Student: Which surface of the target does this nanobody cover?

Tutor: The target is a nitrogen-fixing NifU domain protein from Ectothiorhodospiraceae, and the binder lies across neighbouring helices and an adjoining loop. Every structure and outcome here comes from a model's prediction of the interface, with no laboratory measurement behind it.

Student: The target sequence is: MDDLYRDIILDHYRHPRRFGPVEHFPLRGEARNALCGDELQLGLALSGDRVSAMGFHGRGCAVCMAAASLCCERLPGTSAARLALWPAQLDAALKRNDDGLLPAPLEPLTLLRAYPARHRCVLLMAEALAEALAGRVHPDALAQ

The starting binder is: EVQLVESGGGLVQAGGSLRLSCVASGIIKIPEKGAWYRQPPGNERDWVATINTHAKLTADSVKGRFTVSRDNAKNTLYLQMNSLEPEDTATYYCWDIKKFIWGQGTLVTVSS

Modelled complex:
């Protein structure tokens, strides 16, 4: 289990999925960790009530970048309403004192629950996602 | 610990108005990034409106009828709801985007 999760995290850090400019996405969010300088910019698009595409840009530690890569690869197809609740669910799961898994798509990061210093890295993606889902952009952003 | 408390819900006739309030408990400030969501009976939670320091965004389904606003002196986030329709019936939730805190909700029922 731990070796598999480490391999997945390392793979997503070394080969980030959906990494690139996000200004063309209709919905956008961002988050920053002022203590370590990590920055994350997230873009997403909806088709009906479901996430149709995601991408991210930024810089940060391996955990931050792997979390963003996992989310952008695995969350398309999920309902936007369900994802509006997900950041609070992730935050609660990080705070639990048990051996349970983190909620998908961040299950591979479960081994980091025991390292509170890394929890902010995991939650940067959650903050950016919550911001992106809590707003709509004007249709002219879709033309780009 | 921060809690968000919504109030102002109730029963109203179609065409009527309500103003919802969201207050942070204790000495904690109302969130800089705040939002309103609603959950109609038997349905998923839907985004309604968002306010931050520089912008207000409103869902198309309520644009022109609902207005989000903020009173920093009263530490309160508001949702003004005008021209209410039966499909606006839902539990309305205040949301702190950065802290991932939901309020407990306030029920709005719009009768025809």
């Amino acid at each position: 289990m731990d070796d598999l999760y480490r391999d997945i995290i390392l793979d997503h850090y070394r080969h980030p999925r959906r990494f690139g400019p996000v200004e063309h996405f209709p919905l956008r969010g961002e988050a920053r960790n002022a203590l370590c300088g990590d920055e994350l910019q997230l873009g997403l698009a909806l088709s009906g009530d479901r996430v149709s595409a995601m991408g991210f840009h930024g810089r940060g530690c391996a955990v931050c970048m792997a979390a963003a890569s996992l989310c952008c690869e695995r969350l398309p197809g999920t309902s936007a309403a369900r994802l509006a609740l997900w950041p609070a669910q992730l935050d609660a799961a990080l705070k639990r004192n048990d051996d349970g898994l983190l909620p998908a798509p961040l299950e591979p990061l479960t081994l980091l629950r025991a390292y509170p210093a890394r929890h902010r890295c995991v939650l940067l993606m959650a903050e950016a996602l919550a911001e992106a889902l809590a707003g709509r952009v004007h249709p002219d952003a879709l033309a780009q | 610990e921060v809690q968000l408390v919504e109030s102002g819900g109730g029963l109203v006739q179609a065409g009527g108005s309500l103003r919802l309030s969201c207050v942070a408990s204790g000495i904690i400030k109302i969130p800089e990034k705040g939002a309103w969501y609603r959950q109609p009976p038997g349905n998923e939670r839907d985004w309604v409106a968002t306010i931050n320091t520089h912008a207000k965004l409103t869902a198309d389904s309520v644009k022109g009828r609902f207005t989000v606003s903020r009173d920093n002196a009263k530490n309160t986030l508001y949702l003004q709801m005008n021209s209410l329709e039966p499909e606006d019936t839902a539990t309305y939730y205040c949301w702190d985007i950065k802290k991932f805190i939901w309020g407990q909700g306030t029920l709005v029922t719009v009768s025809s």

Numbering sequentially along each chain, without an antibody scheme, what touches what?

Tutor: The binder's CDR3 rests on the helices, where small nonpolar side chains lie beside acidic ones. Binder K33 forms salt bridges with target E127 and E131, while binder W47 and T50 hydrogen-bond to the backbone of target A134. Each step alters the parent sequence, meaning the best design so far.

Student: The first step is T50K with F100E. Besides that T50 bond, the parent has F100, in CDR3, against target P87, A88, D91, L123, A126 and E127. What would you expect?

Tutor: Expect much weaker binding, with no reliable pose predicted. Glutamate probably suits a largely nonpolar patch edged by acids poorly, and lysine may disrupt the backbone bond. Either change could be responsible.

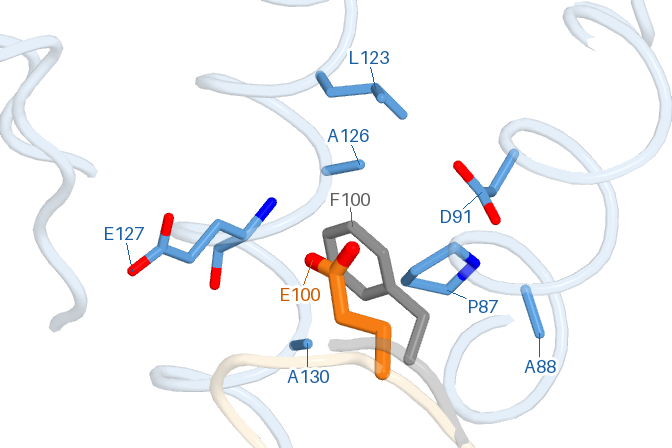
F100E overlaid on the parent pose near P87, L123 and E127, with the old side chain gray, the new one orange and target residues blue. Throughout, dashed lines are the polar contacts of just the one model drawn; only those that persist from model to model count as bonds in the text.

Student: Next come T53P and A55G in CDR2, where neither old residue has a lasting target contact. Do they weaken or strengthen binding?

Tutor: They strengthen predicted binding, and both enter the parent sequence. Neither new residue holds a contact either, but binder L57 now rests against target R136. Proline restricts the backbone and glycine permits unusual turns, so together they may reshape the loop.

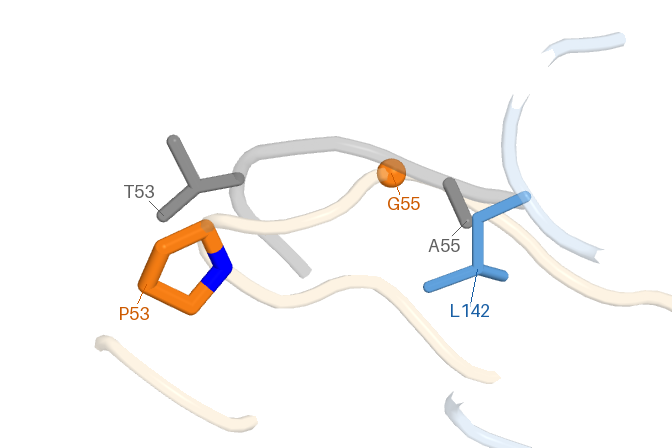
T53P and A55G, shown with target L142.

Student: Binder N52, also in CDR2, only grazes target V137. Would you keep N52E or drop it?

Tutor: Drop it; predicted binding suffers badly, and the model cannot place the binder with confidence. So faint a contact doesn't explain that, though added negative charge may be unwelcome near this acidic surface.

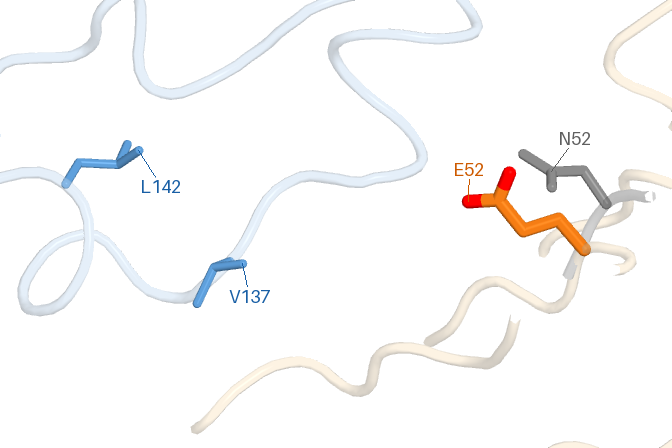
N52E, shown with target V137 and L142.

Student: In CDR3, I97 sits against target A130 and E131. What should I expect from I97V?

Tutor: Expect far weaker binding, with no dependable docking. Valine is just one carbon shorter, which suggests that isoleucine's full reach matters against a residue as small as alanine.

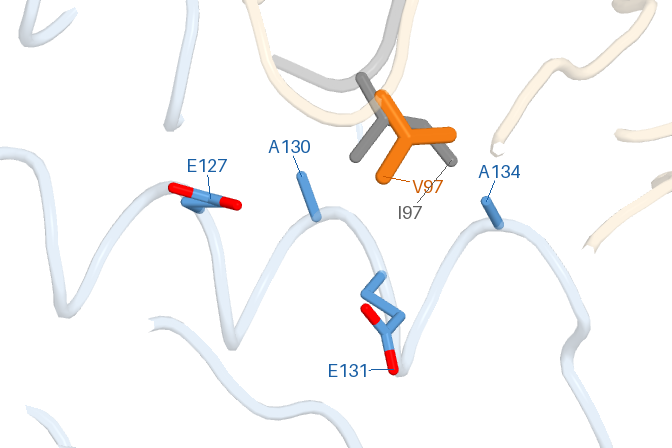
I97V beside target A130 and E131.

Student: What about I97L with F100Y? I97 has those same partners, and F100 covers the target patch around P87 and A126. Weaker or stronger?

Tutor: Much weaker in the prediction, which yields no convincing complex. Leucine branches at a different carbon, and tyrosine adds a hydroxyl that may be awkward to bury. Either could spoil a close fit.

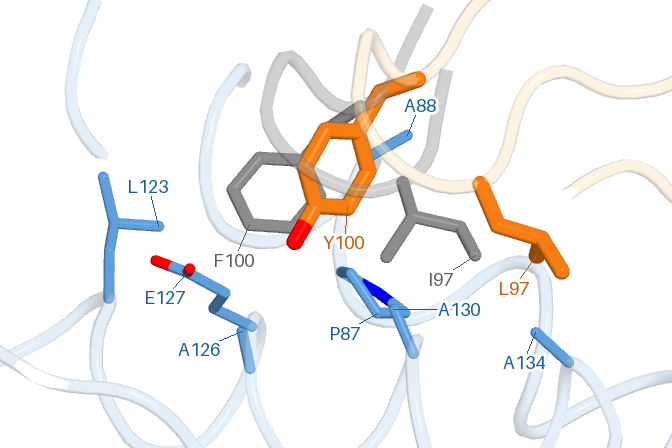
I97L and F100Y among target P87, A126, E127 and A130.

Student: Binder K98, in CDR3, leans on target E127. Is K98H one to keep?

Tutor: Keep it; predicted binding improves greatly, and H98 joins the parent sequence. Histidine still lies against E127 and now hydrogen-bonds to it. Binder W95 also gains contact with target P87, although binder E44 loses a hydrogen bond to target S79. A compact ring probably presents its donor more precisely than flexible lysine does.

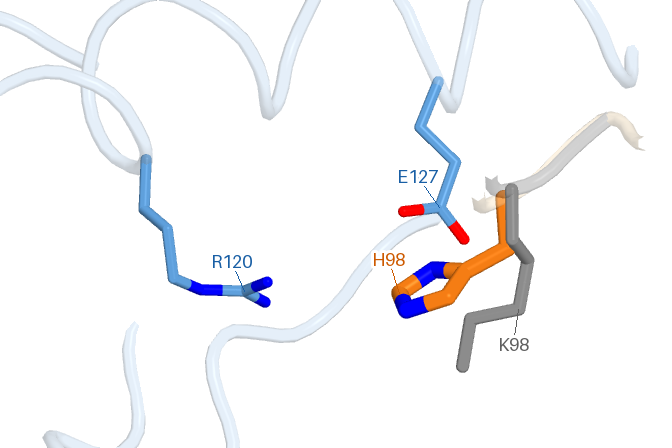
K98H, shown with target E127 and R120.

Student: Now L57F with F100L. L57 in CDR2 currently touches target G135, and F100 spans P87, A88, D91, L123, A126 and E127. What would you expect?

Tutor: Expect stronger binding, so both changes carry forward. F57 lies against target V137 and P139, while L100 touches just P87 and A126. Binder N52 gains a hydrogen bond to target E131, and binder H54 gains one to target E30. The ring may anchor CDR2 on the nonpolar loop residues, but neither change can be credited alone.

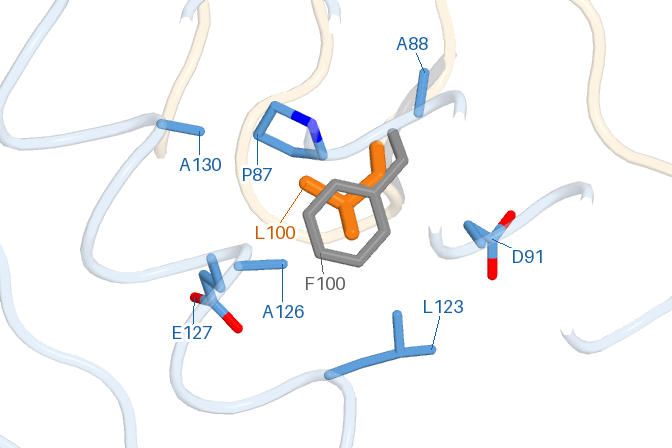
F100L beside target P87, A126 and their neighbours.

Student: With L100 now on target P87 and A126, does L100S weaken or strengthen binding?

Tutor: It sharply weakens predicted binding, leaving the pose uncertain. Serine is probably too small and polar to cover those nonpolar side chains.

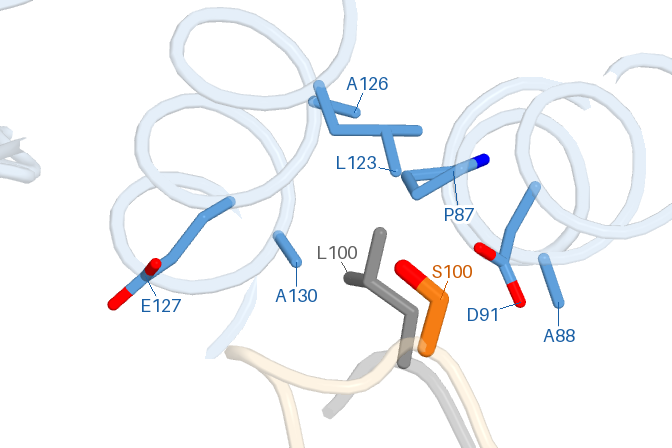
L100S overlaid on the parent pose near target P87 and A126.

Student: F57 rests on target V137 and P139, and H98 bonds to target E127. Would you keep F57L with H98D?

Tutor: Drop them; predicted binding falls steeply, without a settled pose. Aspartate would put a negative charge beside E127. Since earlier parents tolerate L57, I suspect H98D more, though the pair doesn't prove it.

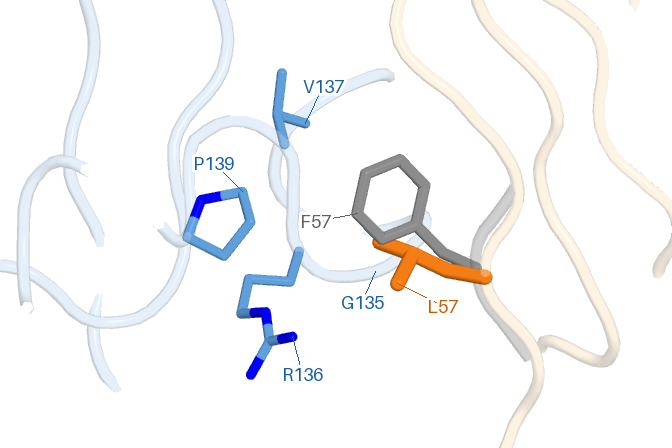
F57L overlaid on the parent pose near target V137 and P139.

Student: Suppose F57D replaces the ring on target V137 and P139, while I97R replaces the side chain on A130 and E131. What then?

Tutor: Expect much weaker binding. The modelled binder adopts a different pose, where D57 touches and hydrogen-bonds to target H15, and R97 bonds to the backbone of target Y13 and R14. Charging two nonpolar contact residues probably undermines the original fit, and the new bonds don't compensate.

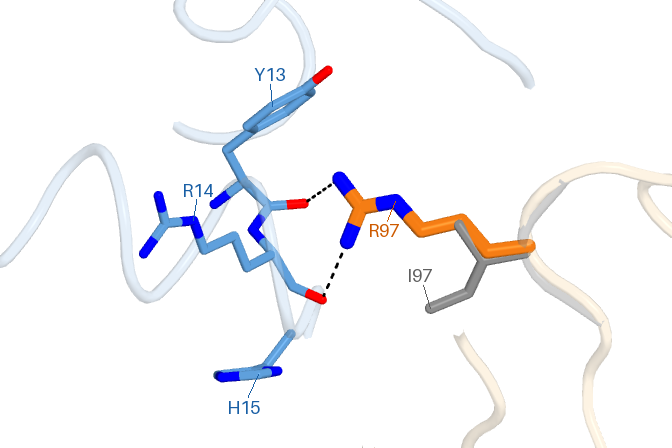
I97R near target Y13, R14 and H15, with the parent overlaid on the variant's pose.

Student: F57V with H98Y again alters the contact with target V137 and P139 and the bond to E127. Which way does binding go?

Tutor: It is predicted to weaken greatly, and no clear arrangement emerges. Valine may fall short of the loop, while tyrosine holds its donor farther out than histidine. Their effects can't be separated here.

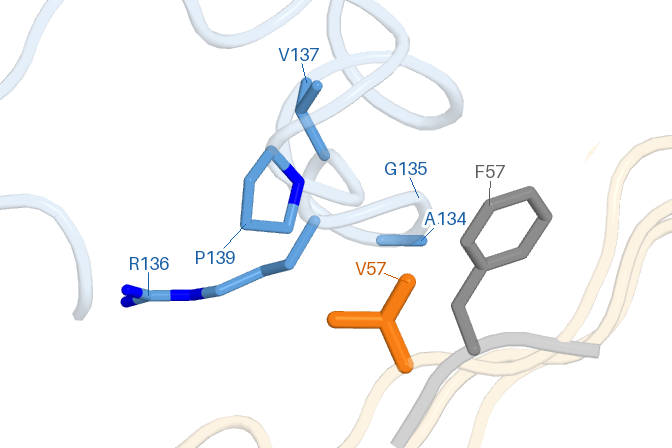
F57V beside target V137 and P139.

Student: I97K would put a positive charge where isoleucine meets target A130 and E131. Keep or drop?

Tutor: Drop it; computed binding is far worse, with no trustworthy pose. An acid nearby doesn't guarantee a useful salt bridge. This position seems to need snug nonpolar packing, and binder K33 already pairs with E131.

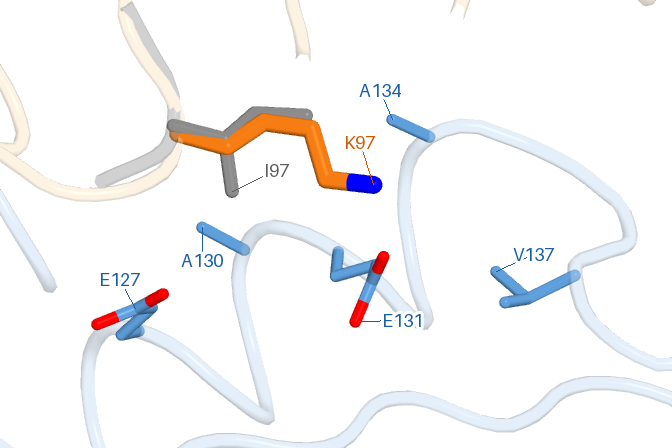
I97K overlaid on the parent pose near target A130 and E131.

Student: Binder N52 and H98 hydrogen-bond to target E131 and E127, respectively. What would you expect from N52F with H98N?

Tutor: Expect a large loss of binding, with the binder's placement unresolved. Phenylalanine's side chain cannot donate that bond, and asparagine at 98 may lack histidine's reach and flat face. Either might account for it.

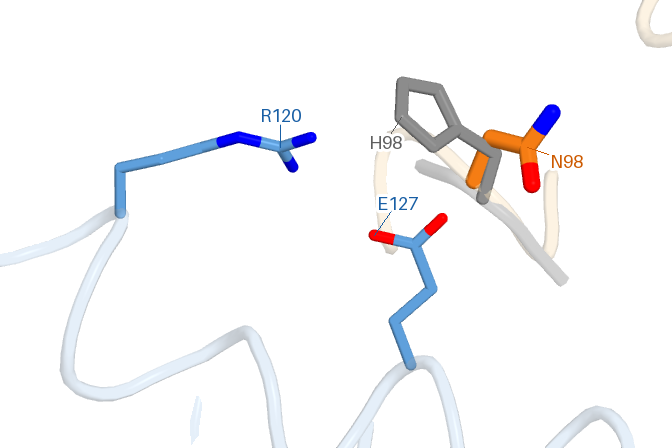
H98N, shown with target E127 and R120.

Student: In CDR2, H54 bonds to target E30 and rests against H138, while L100 in CDR3 covers P87 and A126. Do H54W and L100R weaken or strengthen binding?

Tutor: They weaken it severely in the model, which settles on no firm pose. Tryptophan may be too bulky to preserve the E30 bond, and arginine brings charge onto a nonpolar patch. The blame could lie with either.

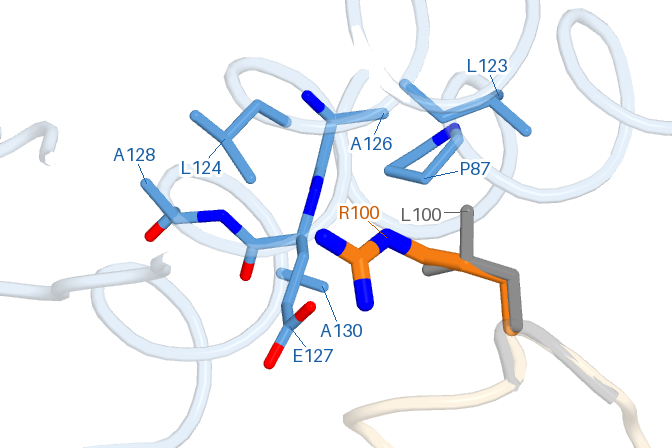
L100R overlaid on the parent pose near target P87, A126 and E127.

Student: L100W keeps a hydrophobic residue where leucine touches target P87 and A126. Would you keep it?

Tutor: No; predicted binding drops a long way, and the docking is unreliable. Phenylalanine fits here in earlier parents, so an aromatic ring can be accommodated, but tryptophan's double ring is probably too large.

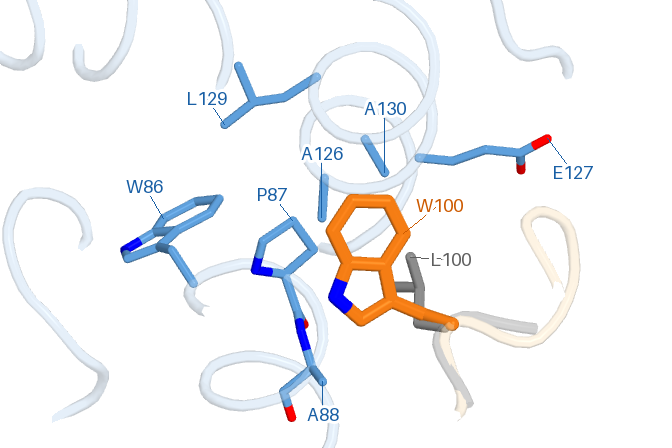
L100W overlaid on the parent pose near target P87, A126 and A130.

Student: And what should I expect from L100D, replacing that same contact with target P87 and A126?

Tutor: Expect far weaker binding, again without a credible pose. Aspartate roughly resembles leucine in shape, but its charge is costly to bury and would likely be repelled by target D91 and E127.

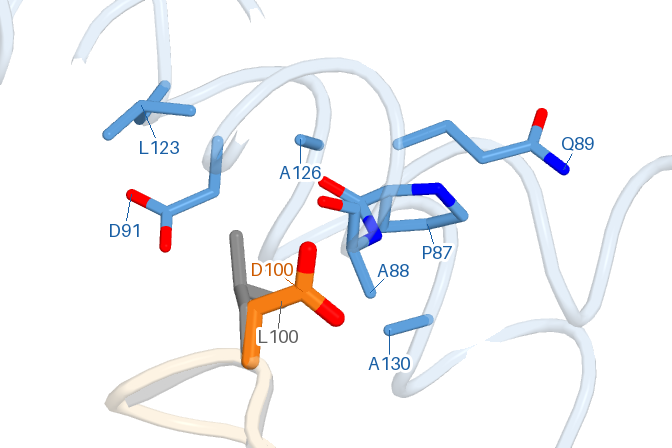
L100D overlaid on the parent pose near target P87, D91 and A126.

Student: Take H54W with F57E. H54 engages target E30 and H138, and F57 engages V137 and P139. Stronger or weaker?

Tutor: Much weaker, by prediction. Both new residues merely brush V137. Binder K33 loses its hydrogen bond to the target E30 backbone and its salt bridge with E127, and binder N52 loses its bond to E131. Together the changes seem to unseat CDR2 and loosen the neighbouring polar network.

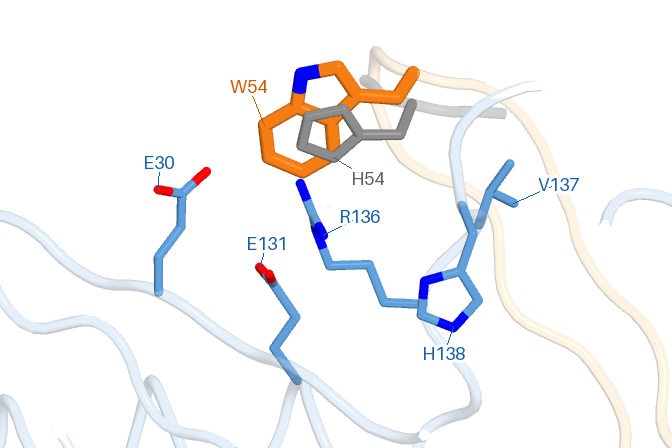
H54W, shown with target E30, V137 and H138.

Student: I97 lies on target A130 and E131, and L100 on P87 and A126. Would you keep I97Y with L100Y?

Tutor: Drop them; modelled binding suffers heavily, and no pose is well supported. Two large rings with polar tips may crowd the helix face, though their separate effects are unknown.

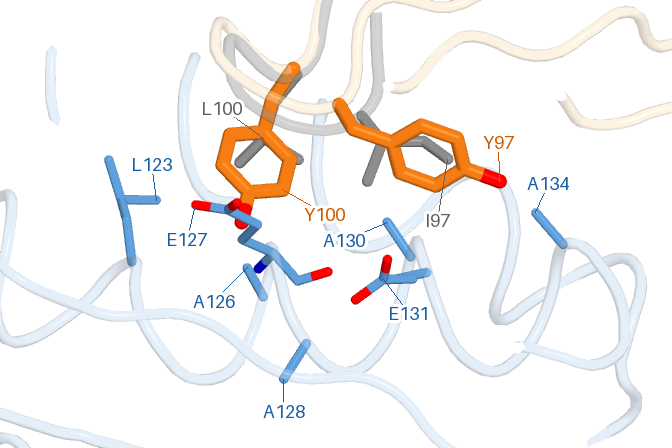
I97Y and L100Y overlaid on the parent pose near target A126, A130 and E131.

Student: Which design comes out best overall?

Tutor: The one carrying T53P, A55G, L57F, K98H and F100L. Its interface is confidently modelled, and its predicted binding is far better than the starting binder's.

Its sequence is: EVQLVESGGGLVQAGGSLRLSCVASGIIKIPEKGAWYRQPPGNERDWVATINPHGKFTADSVKGRFTVSRDNAKNTLYLQMNSLEPEDTATYYCWDIHKLIWGQGTLVTVSS

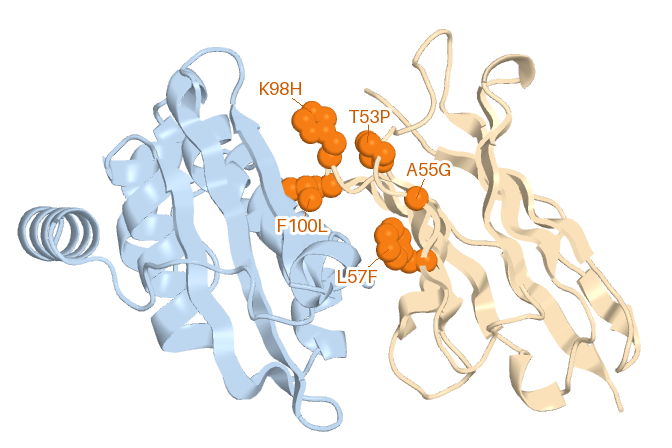
The whole final complex, with the target pale blue, the binder pale orange and side chains that differ from the start as orange spheres.

Student: So what does this target want from a binder?

Tutor: The predictions favor closely fitted nonpolar side chains on its helices: isoleucine at binder 97 against target A130 and E131, and leucine at 100 against P87 and A126, where phenylalanine also fits. They favor F57 on the target's V137 and P139, with P53 and G55 in CDR2, though those changes arrive in pairs.

Around these, the target's acids are met by binder donors: K33 for E127 and E131, N52 for E131, H54 for E30, and especially H98 for E127. Binder W47 and T50 hold the A134 backbone, while W95 and W102 cover target A88 and L85, though only T50 among these is ever varied.

The predictions argue against acidic residues at 52 or 100, shortening or charging 97, and serine or tryptophan at 100. With less certainty, because the changes are paired, they also discourage bulk at 54, small or acidic residues at 57, and replacing H98.